# Mutating a minibinder against a Leptolyngbyaceae peptidase A2 domain

The surface covered by this binder consisted mostly of β-strands, with exposed valines, a methionine and a histidine lying among arginines and acidic residues. It belonged to a peptidase A2 domain-containing protein from Leptolyngbyaceae, of which the sequence below may be one domain. All structures and mutational effects came from computation, and none from experiment.

Target sequence: MSSKSIYRLQRYGTLFILRAVVMGETEDSRVLRLLVDTGSSFTVLSATILREIGCQADLSTRKISIMAAGGMIQAPTLQVPSFHCLGQQVENFRAIALDLPFNPLVNGLLGVDFLDRCGAVIDIKKSEIRVQPE

Starting binder, 81 residues: QNPDDVISQEEFEKIAKILLKILEILKKLKKNGKISRNELQRIVNLLFKIFRDIVKKGDYDQETVQKLEDAFYDMYEFINQ

In silico complex, binder last:
Amino acid sequence: MSSKSIYRLQRYGTLFILRAVVMGETEDSRVLRLLVDTGSSFTVLSATILREIGCQADLSTRKISIMAAGGMIQAPTLQVPSFHCLGQQVENFRAIALDLPFNPLVNGLLGVDFLDRCGAVIDIKKSEIRVQPE
Amino acid sequence: QNPDDVISQEEFEKIAKILLKILEILKKLKKNGKISRNELQRIVNLLFKIFRDIVKKGDYDQETVQKLEDAFYDMYEFINQ
């Protein structure tokens, strides 16, 4: 596997964190620190940060049911004009828009939806993630 | 000249050094009040797009690619404080 496809993860105890960039319709960009989370089917991005780039829920916004700490909740999904993560750019990336207050160093979760898209292989021992070229 | 519009590894390394220098200069210009946050945002978005387009088309040394990517991410964090 070429070194092009291997990314270092920031390790914090048993947590693996990486950075991603979201870009909104107004050309605003924000870096998000995402927990790599194989236990999440969906990628979750900070609703606060998405609002700062002009992505926010309204009455027509699609919602889905997810399991949260206190039980099932309805969470909005939003399309983000551009999402750059693990060397890949995804236009009109749909993610759950939710603030997860349990860790101030983390602005979301990188879920299996994205990990599967890039064919990710997580190397726990080396704190690395390998992605497949398209 | 590259017929596939692919930059050589040697050329990429030169471009990476230039981009890193430009990012440092832009940071100083912002700190000195010579450009606004919005102007900086637009310039950095353009440079990031150029970087992504180059890397998408070629196969370059990963250490250099990630160093430059980290510098862009650091710049975005600087812009947003």
């Amino acid at each position: 596997m070429s070194s092009k496809s291997i990314y270092r993860l920031q390790r914090y105890g048993t947590l693996f964190i990486l950075r991603a960039v979201v870009m909104g319709e107004t050309e605003d960009s924000r870096v998000l620190r995402l927990l790599v989370d194989t236990g999440s089917s969906f990628t979750v991005l900070s609703a606060t940060i998405l609002r700062e780039i002009g992505c926010q829920a309204d009455l027509s916004t699609r919602k889905i049911s997810i399991m949260a700490a206190g039980g099932m909740i309805q969470a909005p999904t939003l399309q983000v004009p551009s999402f750059h993560c693990l060397g890949q750019q995804v236009e009109n990336f749909r993610a759950i828009a939710l603030d997860l207050p349990f860790n101030p160093l983390v602005n979301g979760l990188l879920g299996v939806d994205f990990l599967d898209r890039c064919g990710a292989v997580i190397d726990i021992k080396k704190s690395e993630i390998r992605v497949q070229p398209e | 000249q590259n017929p596939d519009d692919v930059i050589s590894q040697e050329e990429f390394e030169k471009i990476a050094k230039i981009l890193l220098k430009i990012l440092e200069i832009l940071k100083k210009l912002k700190k000195n009040g010579k450009i606004s946050r919005n102007e900086l945002q637009r310039i950095v978005n353009l440079l990031f797009k150029i970087f992504r387009d180059i890397v998408k088309k070629g196969d370059y040394d990963q250490e250099t690619v990630q160093k430059l990517e980290d510098a862009f991410y650091d710049m975005y964090e600087f812009i947003n404080q």

The binder engaged mainly through its second and third helices. On helix 2, Arg37 paired with target Asp28, and Phe48 rested against target His84. On helix 3, Tyr73 and Tyr76 lay over target Val21, while Asp70, Asp74 and Glu77 formed salt bridges with target Arg19.

Each design was made from the best one so far, called the reference, and compared with it.

## Glu69 to Lys

Glu69 to Lys against the starting design gave a large predicted binding advantage to the start. The helix 3 glutamate had only grazed target Tyr7, His84 and Gly87, yet with lysine the binder could not be placed reliably. Reversing the charge may have made this helix less suited to the arginine-bearing surface.

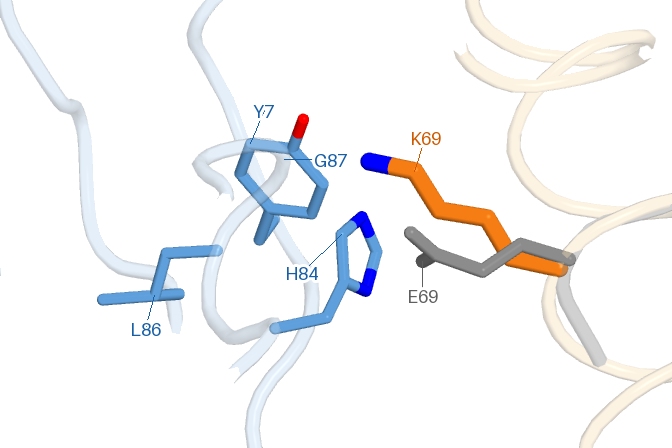
Glu69 to Lys, laid onto the earlier pose, with the old side chain gray, the new one orange, and target Tyr7, His84, Leu86 and Gly87 blue. Here and below, any dashes link polar atoms that lie close in one sampled model; the text counts only contacts that most of the models share.

## Glu69 to His

Introduced into this binder, Glu69 to His was a setback for predicted binding. Histidine settled against target Tyr7, but binder Asn45 and Arg52 lost hydrogen bonds to target Ser29 and Gln89, respectively. The added packing apparently could not replace the carboxylate, and glutamate stayed.

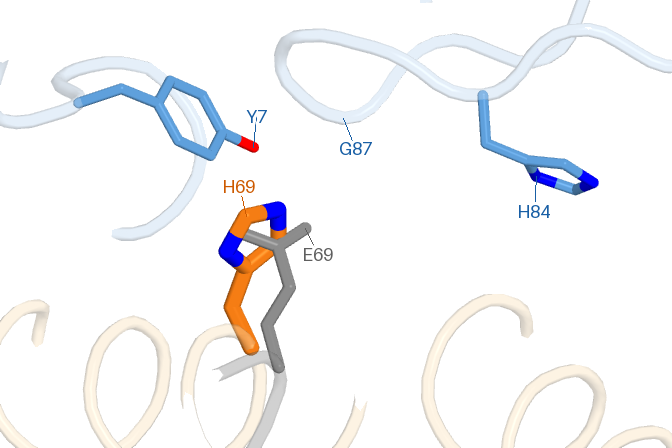
Glu69 to His, with target Tyr7, His84 and Gly87.

## Tyr73 to Phe

The computed binding outcome for Tyr73 to Phe was a gain. On helix 3, tyrosine had leaned on target Arg19 and Val21 and hydrogen-bonded to target His84. Phenylalanine packed against all three and target Ala20, while binder Glu69 took up a hydrogen bond to the histidine. Removing the hydroxyl plausibly let the ring seat better and freed the histidine for another partner. This design became the reference.

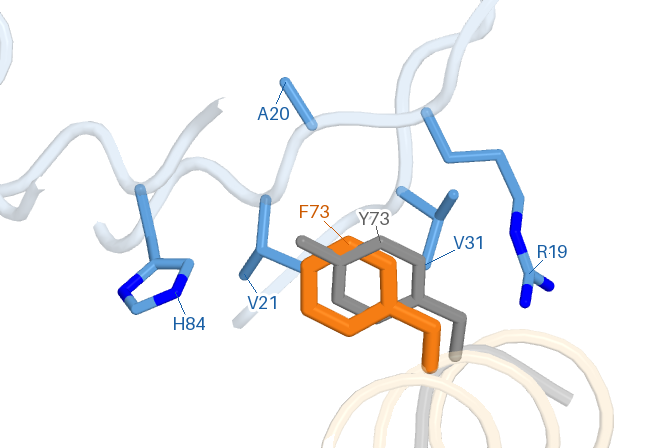
Tyr73 to Phe, with target Arg19, Ala20, Val21, Val31 and His84.

## Tyr76 to Arg

Under Tyr76 to Arg, modelled affinity fell sharply. In the reference, this helix 3 tyrosine rested on target Ser29. Arginine hydrogen-bonded to that serine and reached target Val21 and Val31, but binder Glu69 lost its bond to target His84. Placing a charge against valines probably carried a desolvation cost, and the mutation was dropped.

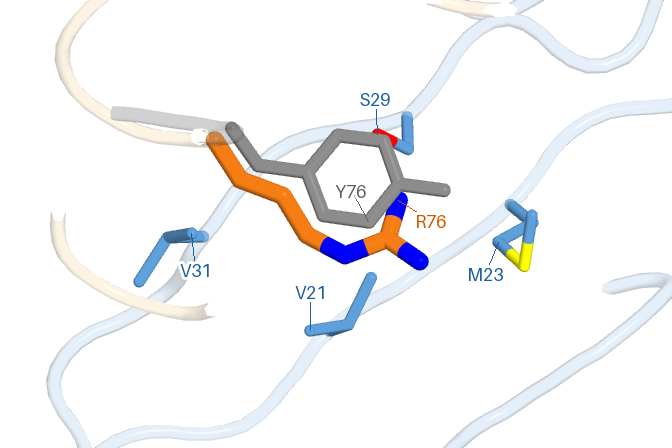
Tyr76 to Arg, with target Val21, Met23, Ser29 and Val31.

## Glu69 to Arg

Glu69 to Arg was predicted to weaken binding greatly. It removed the glutamate now bonded to target His84, and no dependable arrangement of the complex emerged. Together with the lysine result, this suggested that the position tolerated positive charge poorly. The reference stood.

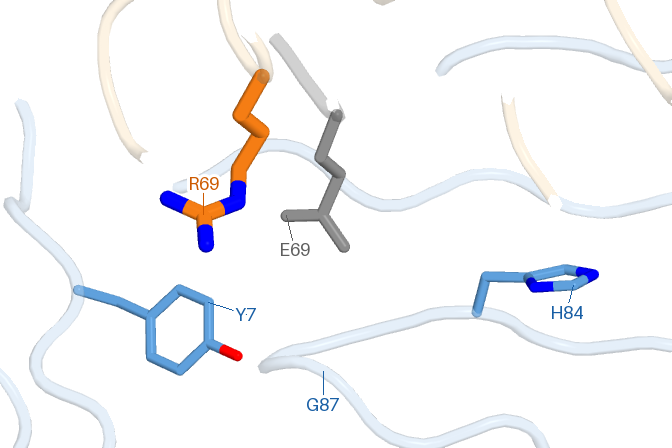
Glu69 to Arg, with target Tyr7, His84 and Gly87.

## Gln41 to Arg, Glu69 to Pro and Glu77 to Leu

The computed verdict on Gln41 to Arg, Glu69 to Pro and Glu77 to Leu was greatly reduced binding. Gln41 had only skimmed target Glu27 and Ser29, but Glu69 had bonded to target His84, and Glu77 had bridged target Arg19 and Arg33. Proline could also have distorted helix 3. The discarded design had no trustworthy placement, and these causes could not be separated.

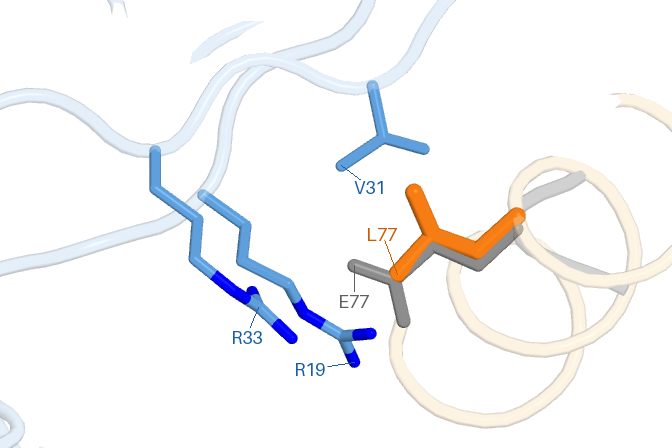
Glu77 to Leu, laid onto the earlier pose, with target Arg19, Val31 and Arg33.

## Phe48 to Leu

Setting Phe48 to Leu against the reference left the predicted advantage with the reference. Both side chains reached from helix 2 to target His84, but with leucine, binder Glu69 no longer bonded to that histidine. A flat aromatic ring may have supported the imidazole better, and phenylalanine was retained.

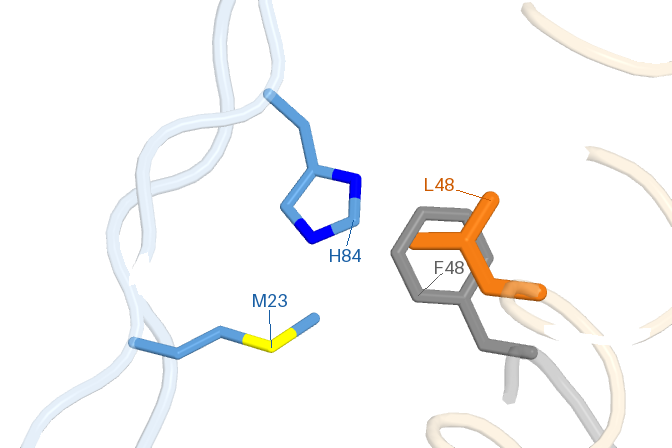
Phe48 to Leu, with target Met23 and His84.

## Arg52 to Tyr, Gln62 to Tyr and Phe73 to Met

Introduced together, Arg52 to Tyr, Gln62 to Tyr and Phe73 to Met set predicted binding back. Tyr52 kept contact with target His84 and added Gly87, whereas Tyr62 gave up a hydrogen bond to target Ser5. Met73 still covered target Arg19, Ala20 and Val21 but missed His84. Either loss could have mattered, and none of the mutations was kept.

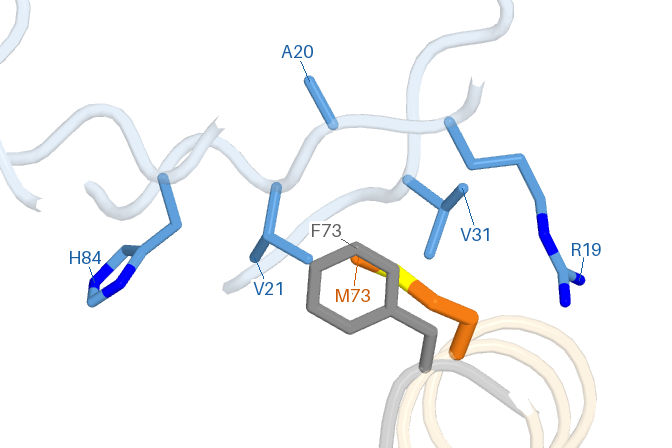
Phe73 to Met, with target Arg19, Ala20, Val21, Val31 and His84.

## Phe48 to Leu, Asp59 to Lys and Asn80 to Tyr

The modelled outcome for Phe48 to Leu, Asp59 to Lys and Asn80 to Tyr was a large loss. Leu48 touched target Met23 and His84, and Lys59, in a binder loop, newly reached target Ser3. Tyr80 stayed against target Arg30 but lacked the asparagine's hydrogen bonds to it and to the target Ser29 backbone. That may have compounded the cost of leucine seen alone, and the set was rejected.

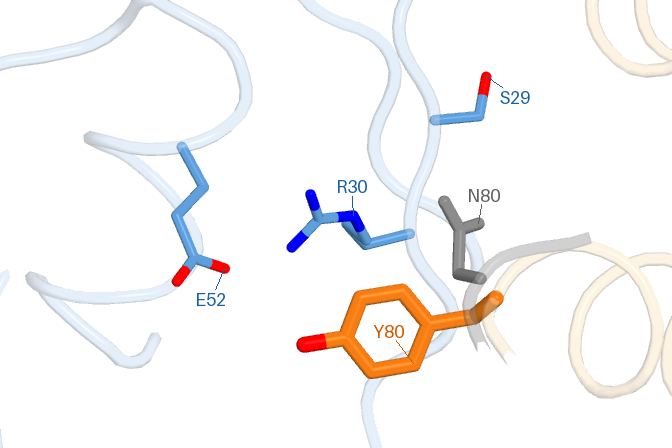
Asn80 to Tyr, with target Ser29, Arg30 and Glu52.

## Gln66 to Asp

Under Gln66 to Asp, expected affinity moved downward. The helix 3 glutamine had hydrogen-bonded to the backbone of target Ile6 and lain against target Tyr7. The shorter aspartate, unable to donate a hydrogen bond, paired with target Lys4 instead. This salt bridge seemed a poor exchange, and glutamine remained.

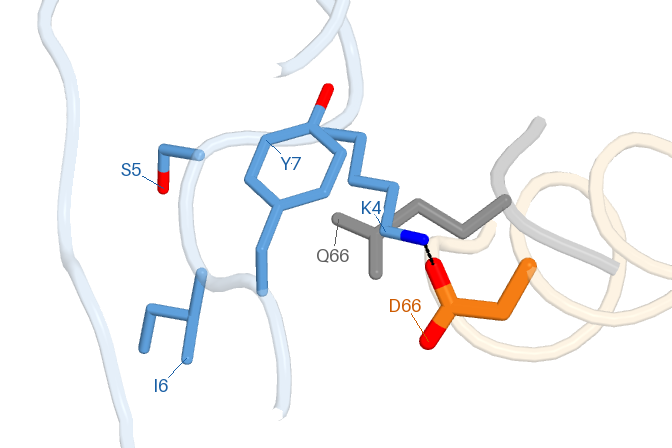
Gln66 to Asp, with target Lys4, Ser5, Ile6 and Tyr7.

## Tyr76 to Ile

Tyr76 to Ile was predicted to strengthen binding. Where tyrosine had engaged only target Ser29, isoleucine fitted against target Val21, Ser29, Arg30 and Val31. Arginine had also reached both valines, so the benefit probably came from covering them with a compact, nonpolar group. This design, carrying Phe73 and Ile76, became the reference.

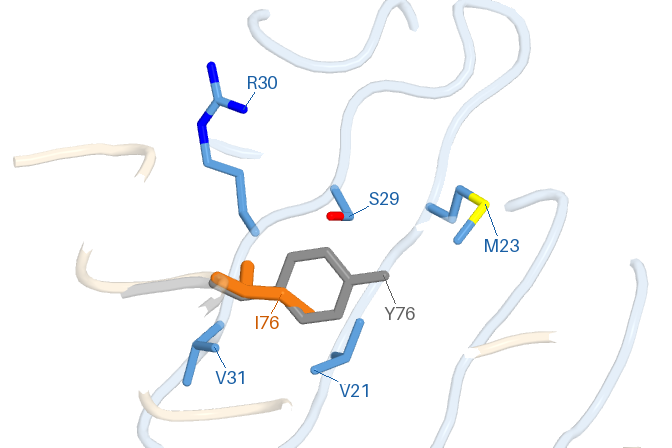
Tyr76 to Ile, with target Val21, Met23, Ser29, Arg30 and Val31.

## Asp70 to Ala

The verdict on Asp70 to Ala was essentially unchanged predicted binding. Alanine gave up the salt bridge from helix 3 to target Arg19 and scarcely reached that residue. Binder Asp74 and Glu77 also paired with this arginine, which may have made the bridge dispensable. The reference kept aspartate.

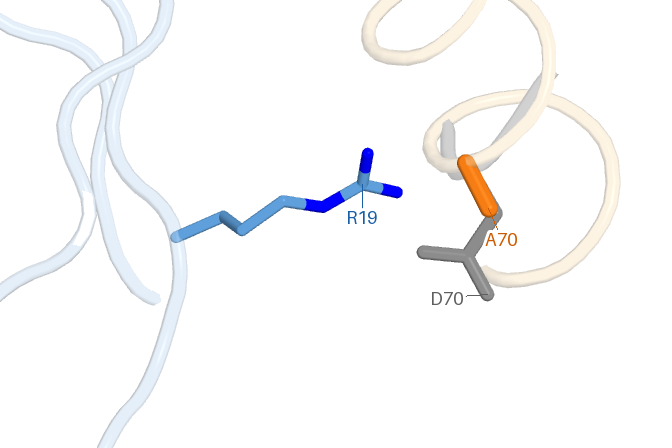
Asp70 to Ala, with target Arg19.

## Phe48 to Glu, Asp59 to Asn and Gln66 to Ala

Against Phe48 to Glu, Asp59 to Asn and Gln66 to Ala, the reference held a large computed advantage and stayed in place. Glu48 no longer contacted target His84, Asn59 lost a hydrogen bond to target Ser3, and Ala66 touched target Lys4 instead of Ile6 and Tyr7. New bonds from the binder backbone to target Ser3 apparently fell short of offsetting these combined losses.

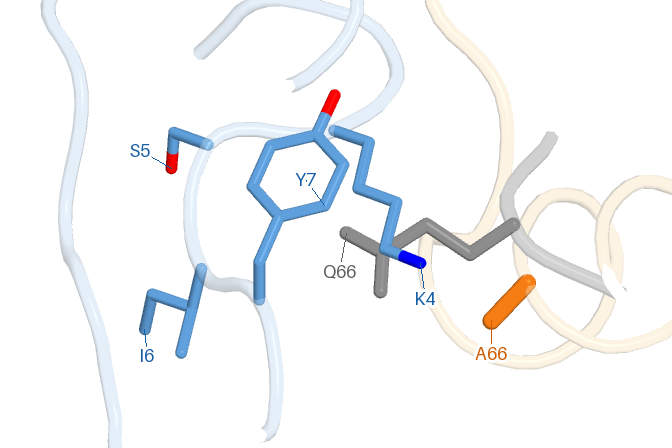
Gln66 to Ala, with target Lys4, Ser5, Ile6 and Tyr7.

## Lys56 to Gln

In this binder, Lys56 to Gln was about neutral for predicted binding. The helix 2 lysine had no lasting target contact, and glutamine merely brushed target Gln89, consistent with a peripheral position. The mutation was not carried forward.

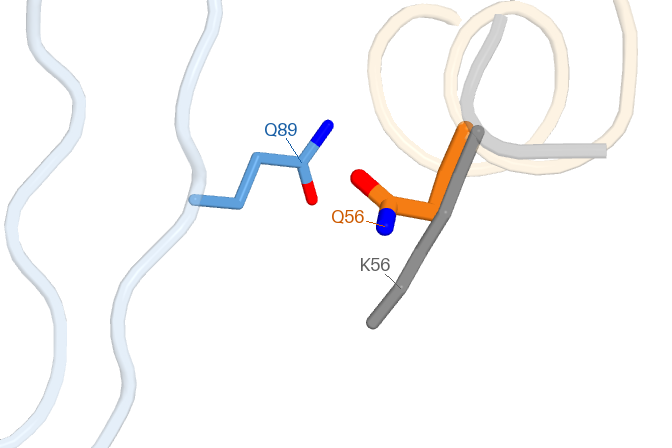
Lys56 to Gln, with target Gln89.

## Phe48 to Asn, Gln66 to Met and Asp74 to Tyr

The predicted outcome for Phe48 to Asn, Gln66 to Met and Asp74 to Tyr was a heavy loss. The design removed the ring on target His84, the amide bonded to target Ile6 and an acid paired with target Arg19. The resulting complex was too uncertain for new contacts to be read, and the reference was unchanged.

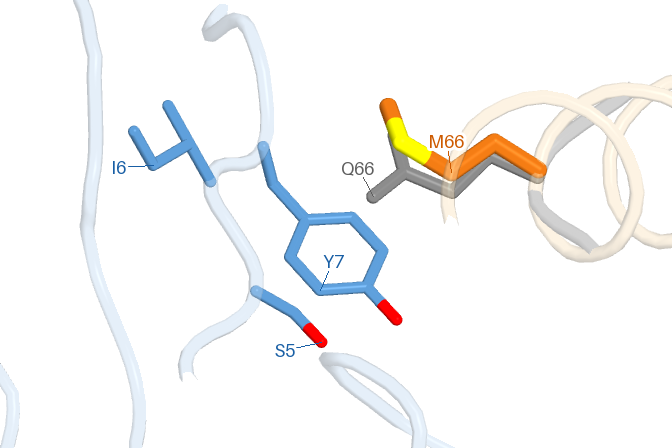
Gln66 to Met, laid onto the earlier pose, with target Ser5, Ile6 and Tyr7.

## Lys56 to Asn, Gln66 to Val and Asp74 to Tyr

With Lys56 to Asn, Gln66 to Val and Asp74 to Tyr, computed affinity declined. Asn56 just reached target Gly87. Neither Val66 nor Tyr74 held a persistent contact, so their predecessors' links to target Ile6, Tyr7 and Arg19 disappeared. Those losses probably contributed, though neither mutation was isolated, and the design was set aside.

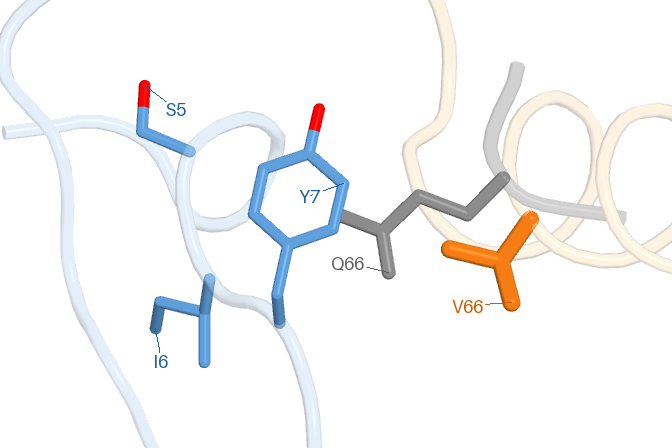
Gln66 to Val, with target Ser5, Ile6 and Tyr7.

## Gln41 to Met, Lys49 to Arg and Glu63 to Lys

Gln41 to Met, Lys49 to Arg and Glu63 to Lys were together predicted to strengthen binding. On helix 2, Met41 exchanged a hydrogen bond to target Ser29 for packing, and Arg49 formed a salt bridge with target Glu27 where lysine had found no stable partner. Position 63, on helix 3, had no regular target contact before or after. The new bridge was a plausible contributor, but the gain belonged to the set, and all three entered the reference.

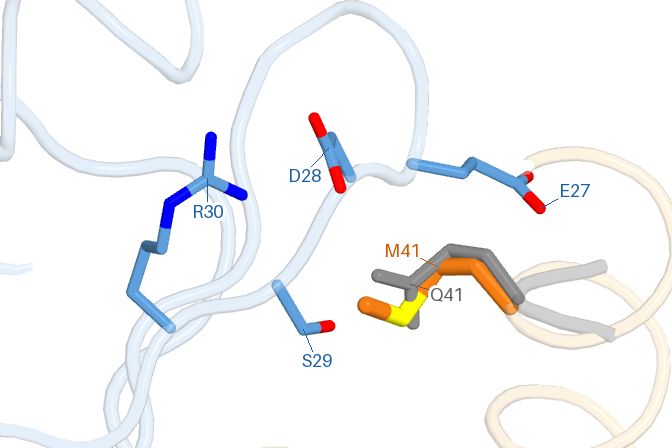
Gln41 to Met, with target Glu27, Asp28, Ser29 and Arg30.

## Ile22 to Arg

The modelled verdict on Ile22 to Arg was roughly unchanged binding. Neither side chain engaged the target from this site on helix 1, which likely explained the indifference. Isoleucine stayed.

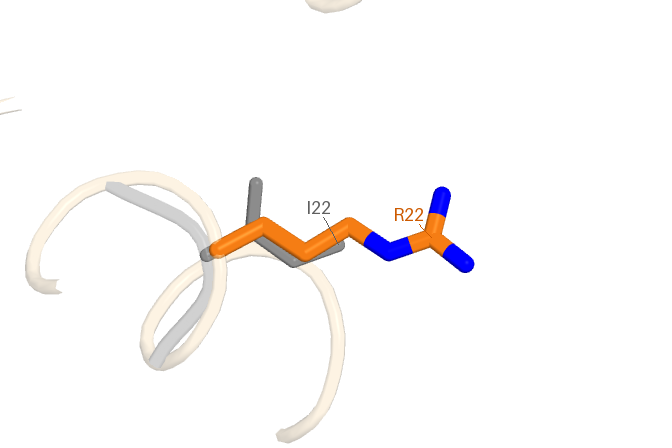
Ile22 to Arg, with no target residue close enough to be drawn.

## The resulting binder

The best design combined Gln41 to Met, Lys49 to Arg, Glu63 to Lys, Tyr73 to Phe and Tyr76 to Ile. Its predicted binding was far better than that of the start, and its interface was modelled with confidence.

Final sequence: QNPDDVISQEEFEKIAKILLKILEILKKLKKNGKISRNELMRIVNLLFRIFRDIVKKGDYDQKTVQKLEDAFFDMIEFINQ

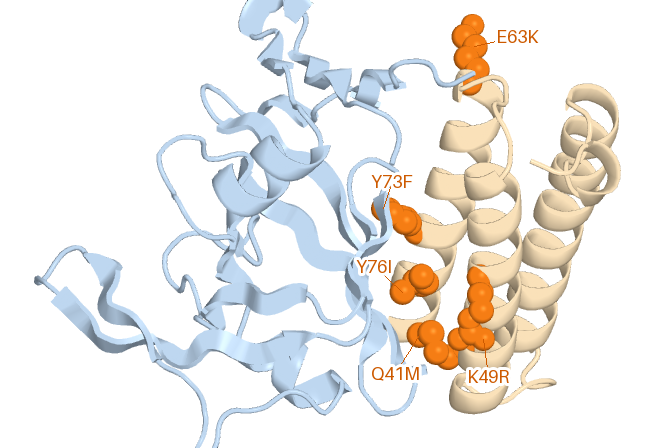
The whole final complex, with the target pale blue, the binder pale orange and the side chains that differ from the start as orange spheres.

## What this target wanted from a binder

The predictions favored nonpolar side chains at the center of the interface: phenylalanine at binder position 73, over target Ala20 and Val21, and isoleucine at 76, against target Val21 and Val31. Target His84 was best served by an aromatic ring at binder position 48 and a glutamate at 69.

Around that center, they favored amides able to bond to the target backbone, most clearly binder Gln66 and, on evidence from a combined design, Asn80. The preferred design also matched charges, with binder Asp74 and Glu77 facing target Arg19, Glu77 also reaching target Arg33, and binder Arg37 and Arg49 facing target Asp28 and Glu27. None of these pairs was tested alone, whereas the bridge from binder Asp70 appeared dispensable.

The changes to avoid, according to the predictions, were a positive charge at binder position 69 or 76, loss of the ring at 48, and trading the glutamine at 66 for a shorter side chain, even one that gained a salt bridge.